The binder covers a surface made of an exposed strand edge, a long helix rich in arginine and hydrophobic residues, and a neighbouring nonpolar patch. This surface belongs to a Microbacteriaceae protein of the polyketide cyclase / dehydrase and lipid transport family.

Target sequence: MRIRTEFEADCPPEAAWRALHDPSVATQLYAPLLVMRPETAFPETLGTGTEMRTRLRALGVLPVGSQLIRITDLAAPTGPAPAGTAPAGTAPAAWPRTMRDHGRPLSGPLAVLTEWRHEMTVSRSRASQHRAVWTDELHIGGALAPLFRPVLALMWRWRGRKLKRLSRDWR

Starting minibinder, 85 residues: NKELAKAMKENMDEVLDILSDEEDAGKVKLTVSDDDDGGDDPEDAGAEVVVASPEADKEILKPALFMFAPGNEDDMEIVKEALFS

Folding the sequences together gives this model.
């Protein structure tokens, strides 16, 4: 099962990519729907190799389990520059870029899921070269995955709304 | 534990208010797909109409809170008071 949101961010793709690596943005994104209680100190940035555990409280009160967060930035799409289609020197920055969270639910009801793959992609907007498109995708698997579909869809709507609002301040 | 139930209810109202904000309605595209090939038109899969009202979203959150609540009777009473007070 795949749950996906997509929206145009109100910032350049470079700013969106930087924000994606900011632990304070990650905290703001979930609150108050899920409030994080990290078991280790937050890193300065969420770069490749980041591994941390956090407890989660629904609506700031109800403990609902813990999550492993394990970050890898996927390589930008690489391919031979199409000879004869575009000047080689006109696209110095490679977009889209994808961050993958190889983490998983460690406890609570979501821990019954057998697949949890979370990927966030930033690309340049085709409508505006100064804006980004943010894609936020979750793949889940397991016999009970359909049970969680409504609440995870609501969580992804929440994430999209919060991210779009926060992006107005990113530079 | 009336204070914890009050705090939970206030946070739930904030979440529902943001989810129902019409300024951003339609600007965040949600799709849900039951299969992994992902190459099809996701807009039709996302046409699963999530009724964007506080009442409909609350009917999603209520079962989720009971599903995620531990077997602790005190936490269950806090959830009940927040939802039905």
């Amino acid at each position: 099962m795949r749950i996906r949101t997509e929206f145009e961010a109100d910032c350049p793709p470079e700013a969106a990519w930087r924000a994606l690596h900011d632990p304070s943005v990650a905290t703001q994104l979930y609150a108050p729907l899920l409030v994080m209680r990290p078991e280790t100190a937050f890193p300065e940035t969420l770069g490749t190799g980041t591994e941390m555990r956090t407890r989660l409280r629904a609506l700031g009160v109800l403990p609902v389990g813990s999550q492993l967060i394990r970050i890898t930035d996927l390589a930008a799409p690489t391919g031979p520059a199409p000879a004869g289609t575009a000047p080689a020197g006109t696209a110095p920055a490679a977009w889209p870029r994808t961050m993958r969270d190889h983490g998983r639910p460690l406890s609570g009801p979501l821990a019954v899921l057998t697949e949890w793959r979370h990927e966030m992609t930033v690309s340049r907007s085709r409508a505006s070269q100064h804006r980004a498109v943010w894609t936020d995708e979750l793949h889940i698997g397991g016999a009970l995955a359909p049970l969680f579909r409504p609440v995870l869809a609501l969580m992804w709507r929440w994430r999209g709304r919060k991210l779009k609002r926060l992006s107005r301040d990113w530079r | 534990n009336k204070e914890l139930a009050k705090a939970m209810k206030e946070n739930m109202d904030e979440v529902l208010d943001i989810l129902s904000d019409e300024e951003d309605a339609g600007k965040v595209k949600l799709t849900v797909s039951d299969d992994d090939d992902g190459g099809d038109d996701p807009e039709d899969a996302g046409a699963e109409v999530v009724v964007a009202s506080p009442e409909a979203d609350k009917e999603i959150l209520k079962p989720a809170l009971f599903m995620f609540a531990p077997g602790n009777e005190d936490d269950m009473e806090i959830v009940k008071e927040a939802l039905f007070s």

Structures and outcomes here are computed rather than measured, with each variant judged by how a structure prediction model scores its interface.

The binder's strand pairs with the target's strand edge, while its first and third helices lie against the long helix and nonpolar patch. Each step changes binder residues in the baseline, the best design so far, and only a superior variant is carried forward.

Q: Binder I18, in the first helix, touches target W158 and R165, K29 and T31 pair with the strand edge, and loop residue A52 grazes target R157. What does I18V+K29L+T31V+A52S do?

A: The score is about level. S52 gains a hydrogen bond to target R157, and the strand pairing persists, probably because it uses backbone atoms.

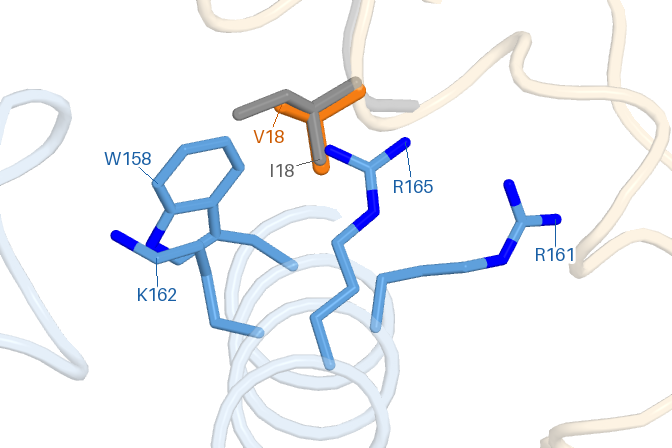
I18V is shown with the old side chain gray, the new one orange, and target W158, R161, K162 and R165 blue. Throughout, dashed lines are the polar contacts of just the one model drawn; the description keeps to bonds found in a majority of the models.

Q: Binder M12, in the first helix, rests on target L59, and loop residue D34 forms a salt bridge with target R149. How does M12W+D34Q fare?

A: It is inferior by the score. W12 finds no stable contact and Q34 loses the bridge; either loss could be responsible.

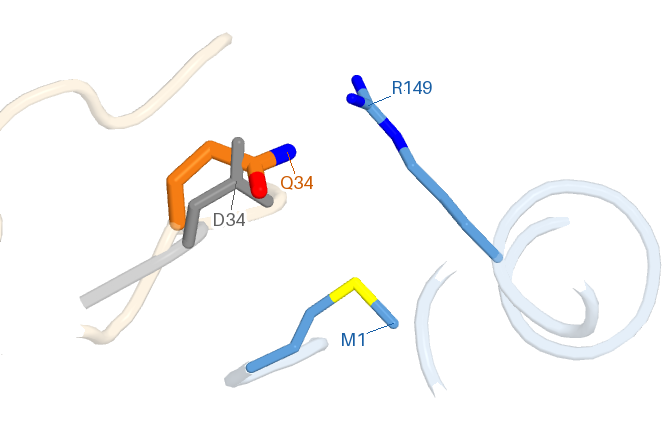
D34Q is shown beside target M1 and R149.

Q: Binder I60, in the third helix, contacts target P150 and L154. What if it changes along with I18 and the paired strand, in I18L+K29T+T31L+I60T?

A: The variant roughly ties the baseline. L18 adds packing against target R161 and K162, while T60 keeps the same partners.

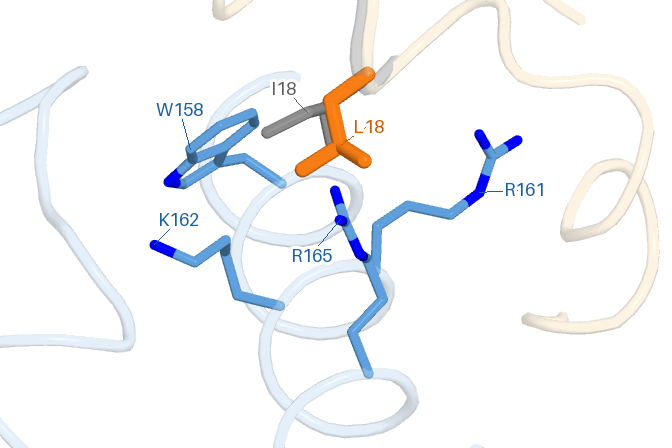
I18L appears among target W158, R161, K162 and R165.

Q: Binder strand residue L30 lies against target T5, A153, W156 and R157, and I60 against P150 and L154. What follows from L30T+I60T?

A: This is superior by the score and becomes the baseline. T30 hydrogen-bonds to target T5, and binder V50 settles onto target A153. Threonine may suit this site by favoring strands and offering a hydroxyl, though neither change is tested alone.

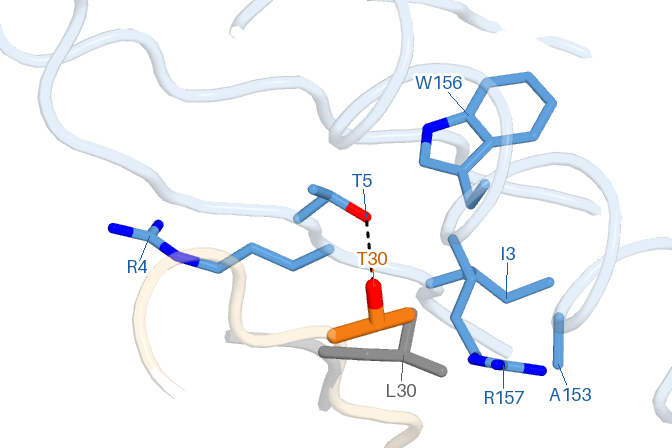
L30T is drawn with target T5, A153, W156 and R157.

Q: Binder K29 pairs with target E6, and loop residue V50 touches target A153 and R157. Does K29V+V50N matter?

A: Hardly, by the score. The backbone pairing holds, and N50 trades its packing for a hydrogen bond to target R157, perhaps an even exchange.

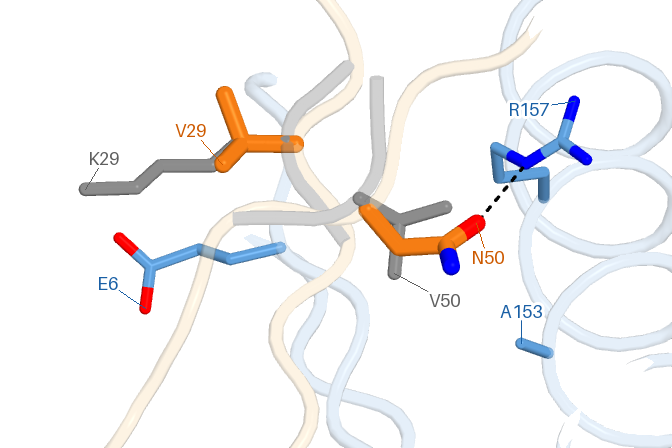
K29V+V50N is shown with target E6, A153 and R157.

Q: In the binder's first helix, E14 touches target P32, and L19 nestles among target L154, R157 and W158. What about E14F+L19D?

A: It is far inferior by the score, and the model cannot place the binder reliably. Putting a charge into leucine's hydrophobic seat is a plausible cause, although E14F may contribute.

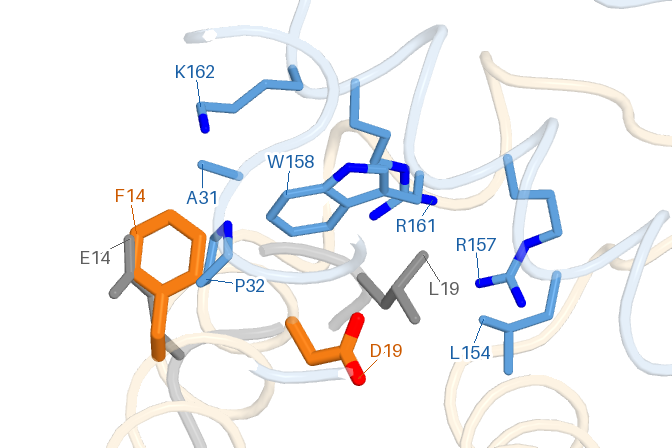
E14F+L19D is laid onto the earlier design's pose, near target P32, L154, R157 and W158.

Q: Binder strand residue S33 hydrogen-bonds to target R2, and A64, in the third helix, meets target V151. How does S33D+A64G compare?

A: By the score it is far inferior, with no trustworthy arrangement to inspect. Glycine may weaken the helix and remove its contact with target V151, but the changes cannot be separated.

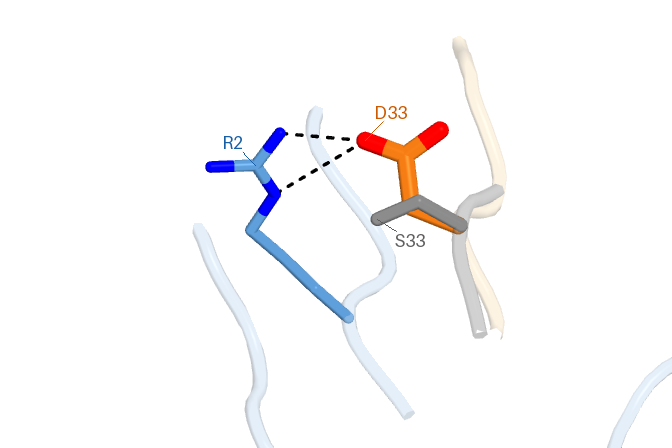
S33D is shown next to target R2.

Q: Binder N11, in the first helix, touches target P32 and hydrogen-bonds to the backbone of L59, while T30 bonds to target T5. What does N11S+T30D bring?

A: The result is inferior by the score. S11 loses its hydrogen bond, D30 keeps its own, and binder V50 leaves target A153. Aspartate's poor fit to strands might contribute.

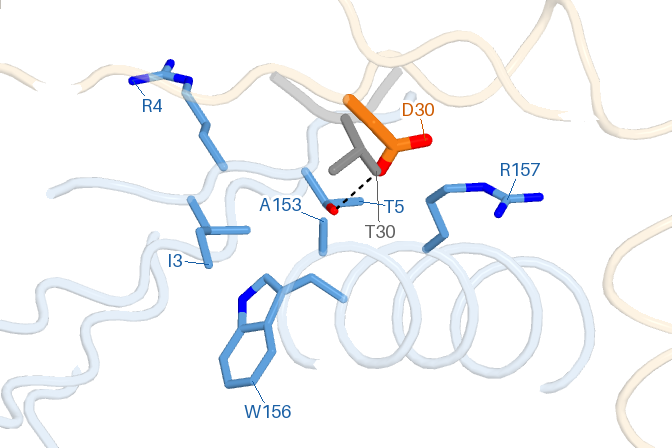
T30D appears with target T5, A153, W156 and R157.

Q: Binder I18 still leans on target W158 and R165, and T31 pairs with target R4. How does I18L+T31L do?

A: It is superior by the score, and both leucines are kept. Their contacts are unchanged and do not explain the gain. The same pair brought no benefit earlier alongside K29T+I60T, so the surrounding sequence seems to matter.

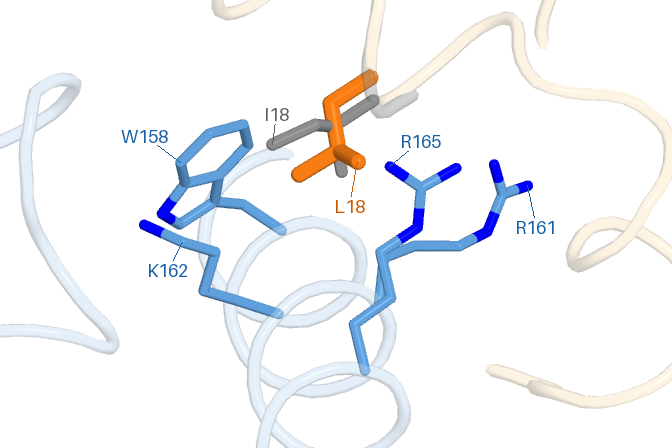
I18L is drawn against target W158, R161, K162 and R165.

Q: Binder N11 bonds to target L59 and L31 to target R4; in the loop, D36 skims target R2 and H139, and E48 bridges to R149. What comes of N11G+L31I+D36E+E48H?

A: The score marks it inferior. G11 nearly loses contact, E36 and H48 have no steady partners, and I31 stays paired. Lost helix packing or the missing salt bridge could account for this.

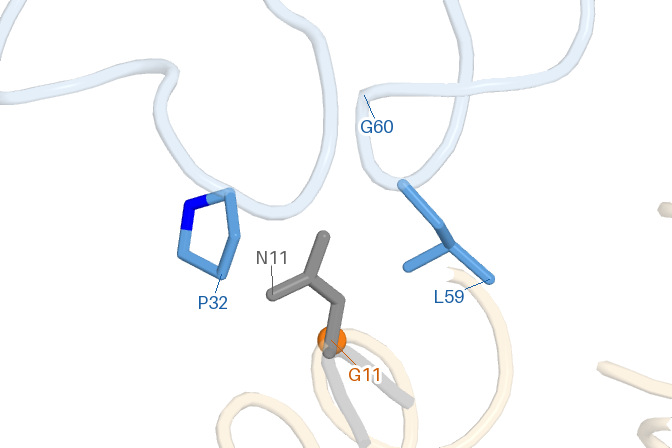
N11G is shown near target P32, L59 and G60.

Q: On the binder's strand, T30 contacts target T5 and R157, and V32 sits against target M1, I3 and R149. What happens with T30W+V32Y?

A: The variant is far inferior by the score, and its placement is uncertain. These positions face between the target's strand and helix, where aromatic rings probably lack room.

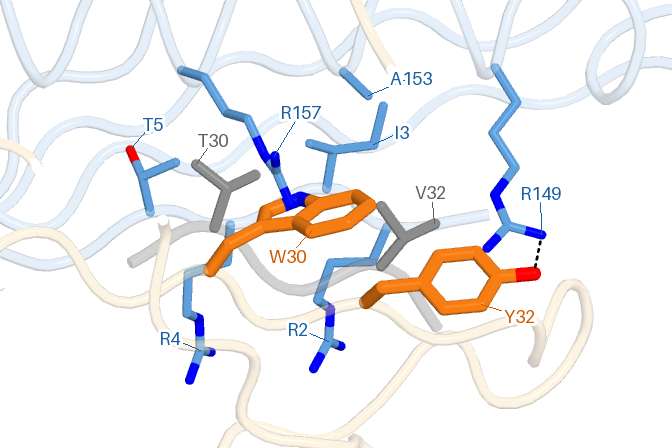
T30W+V32Y appears with target I3, T5, R149, A153 and R157.

Q: Binder D24, in the second helix, forms salt bridges with target R165 and R168, and K29 pairs with target E6. Where does D24E+K29R land?

A: It scores about even with the baseline. E24 keeps target R168 and leans on R161, but both it and binder D21 lose their bridges to target R165.

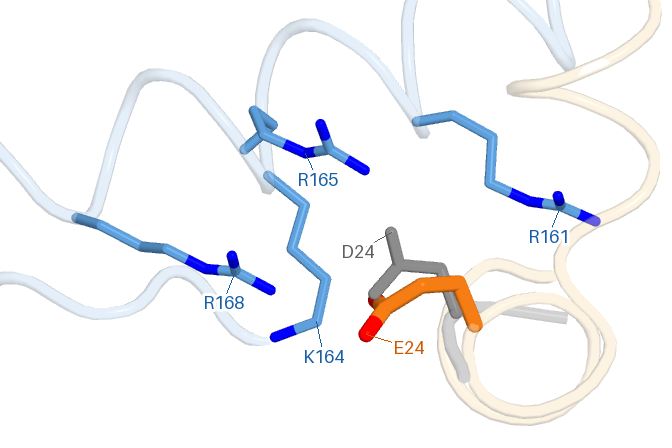
D24E is shown among target R161, K164, R165 and R168.

Q: With binder N11 against target P32 and L59, and L31 paired to target R4, what is the effect of N11S+L31T?

A: It proves inferior by the score. Both positions retain their contacts, including the hydrogen bond to target L59, so these offer no explanation.

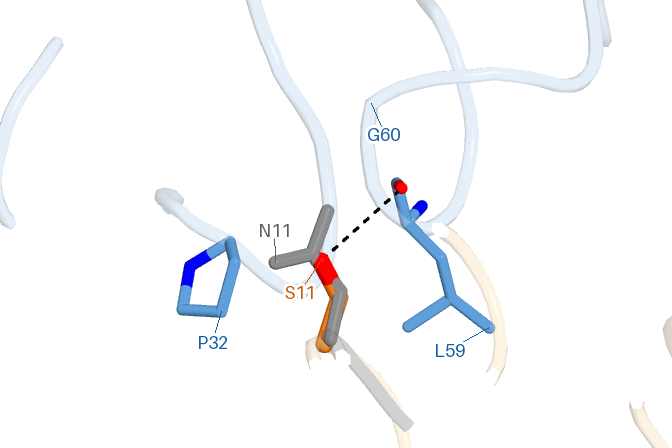
N11S is drawn beside target P32, L59 and G60.

Q: Binder L19 and D24 contact the target's long helix, while loop residues D41 and A69 brush target R2 and rest on L62, respectively. How does L19P+D24E+D41E+A69P fare?

A: The score rates it far inferior, and no dependable complex emerges. Proline at binder position 19 may distort the first helix and remove leucine's packing, though the other changes could share the blame.

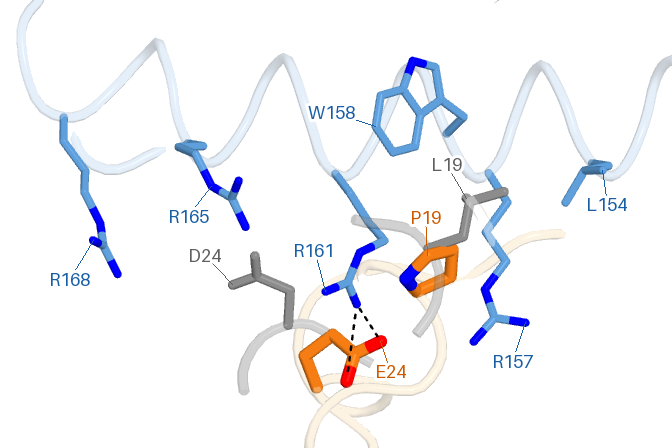
L19P+D24E is shown with target L154, R157, W158, R161, R165 and R168.

Q: Binder A7, in the first helix, grazes target L59 and V61, and loop residue V28 touches target F7 and G160. V32 meets target I3, and T60 meets P150, V151 and L154. What does A7V+V28M+V32Y+T60W do?

A: It is far inferior by the score. V7, M28 and Y32 all find packing, but W60 retains only target P150, and binder T30 loses its bond to target T5. The added bulk may disturb a close fit.

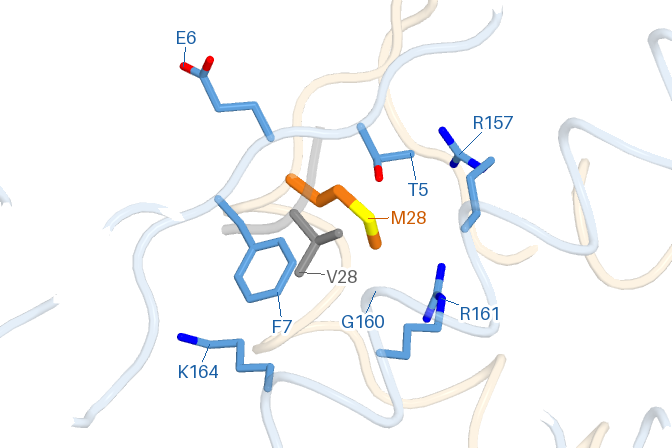
V28M appears near target T5, F7, R157 and G160.

Q: Binder D24 bridges to target R165 and R168, and K29 pairs with target E6. G26 and P63, in the binder's second and third helices, have no lasting target contact. What about D24E+G26K+K29R+P63A?

A: This step is superior by the score, and all its changes enter the baseline. E24 and R29 behave as before, while K26 and A63 gain no partners. Since D24E+K29R alone was neutral, adding G26K+P63A makes the difference, possibly by steadying the helices.

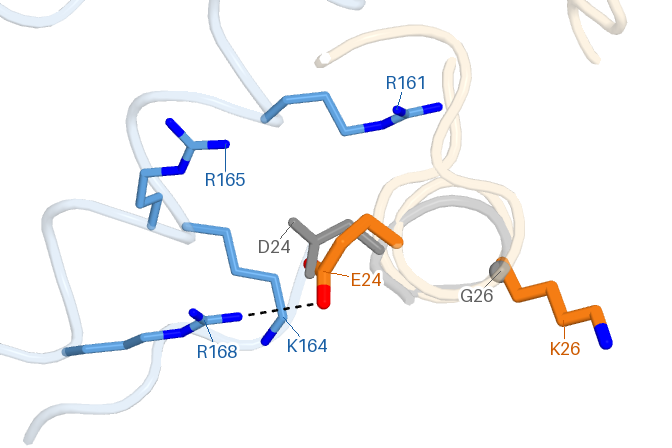
D24E+G26K is drawn with target R161, K164, R165 and R168.

Q: Binder M8, in the first helix, touches target L59 and V61, and S33 pairs with target R2. In the third helix, D57 contacts target L154 and bridges to R157, and M67 covers target L147 and F148. How does M8F+S33D+D57Y+M67V compare?

A: By the score, it is far inferior. F8 keeps its partners and D33 gains a salt bridge to target R2, but Y57 makes only a hydrogen bond to target R157, and V67 leaves target L147. Third-helix losses may be the cause, though S33D also featured in an earlier large drop.

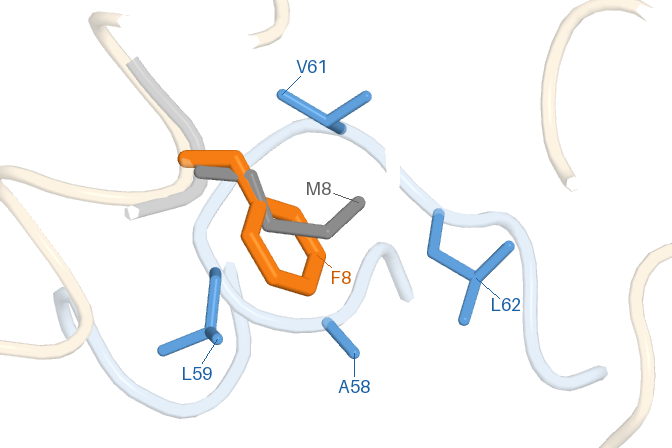
M8F is shown beside target A58, L59, V61 and L62.

Q: Binder N11 bonds to target L59, A52 skims target R157, and loop residue P70 and fourth-helix V79 touch target L62. What results from N11T+A52I+P70I+V79Y?

A: The score is essentially unchanged. T11 loses the hydrogen bond, and I70 and Y79 disengage. New packing by I52 on target R157, and by binder M8 and L65 on target L62, may compensate.

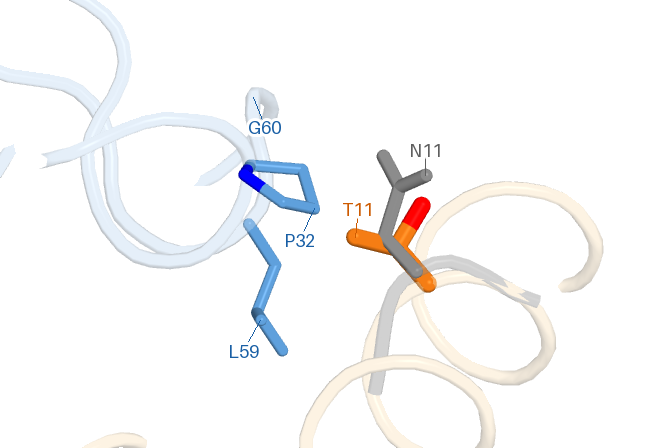
N11T appears with target P32, L59 and G60.

The best design overall carries I18L+D24E+G26K+K29R+L30T+T31L+I60T+P63A. It is far superior to the start by the score, and its interface is confidently predicted.

Final sequence: NKELAKAMKENMDEVLDLLSDEEEAKKVRTLVSDDDDGGDDPEDAGAEVVVASPEADKETLKAALFMFAPGNEDDMEIVKEALFS

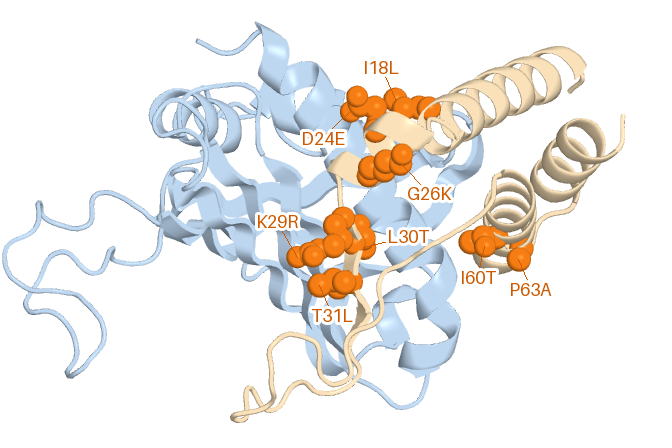
The final complex shows the target pale blue, the binder pale orange, and side chains differing from the start as orange spheres.

The predictions favor a binder that lays hydrophobic side chains across this target: M8 and M12 on target L59, V15, L18 and L19 around target W158, and A64, M67 and F68 around target F148 and V151. Acidic binder residues E24 and D57 complement target R168 and R157.

Along the strand edge, the predictions favor compact side chains facing the target, with valine at binder positions 28 and 32 and threonine at 30. Binder positions 29, 31 and 33 pair through their backbones, and 29 accepts varied side chains. Asparagine is the safest choice at binder position 11, although its hydrogen bond does not track the outcomes, and helix-friendly residues at 26 and 63 appear helpful together.

The changes to avoid, each inferred from combinations, are aspartate or proline at binder position 19, large aromatics at 12, 30, 32 or 60, aspartate at 33, serine at 11, and glycine at 11 or 64.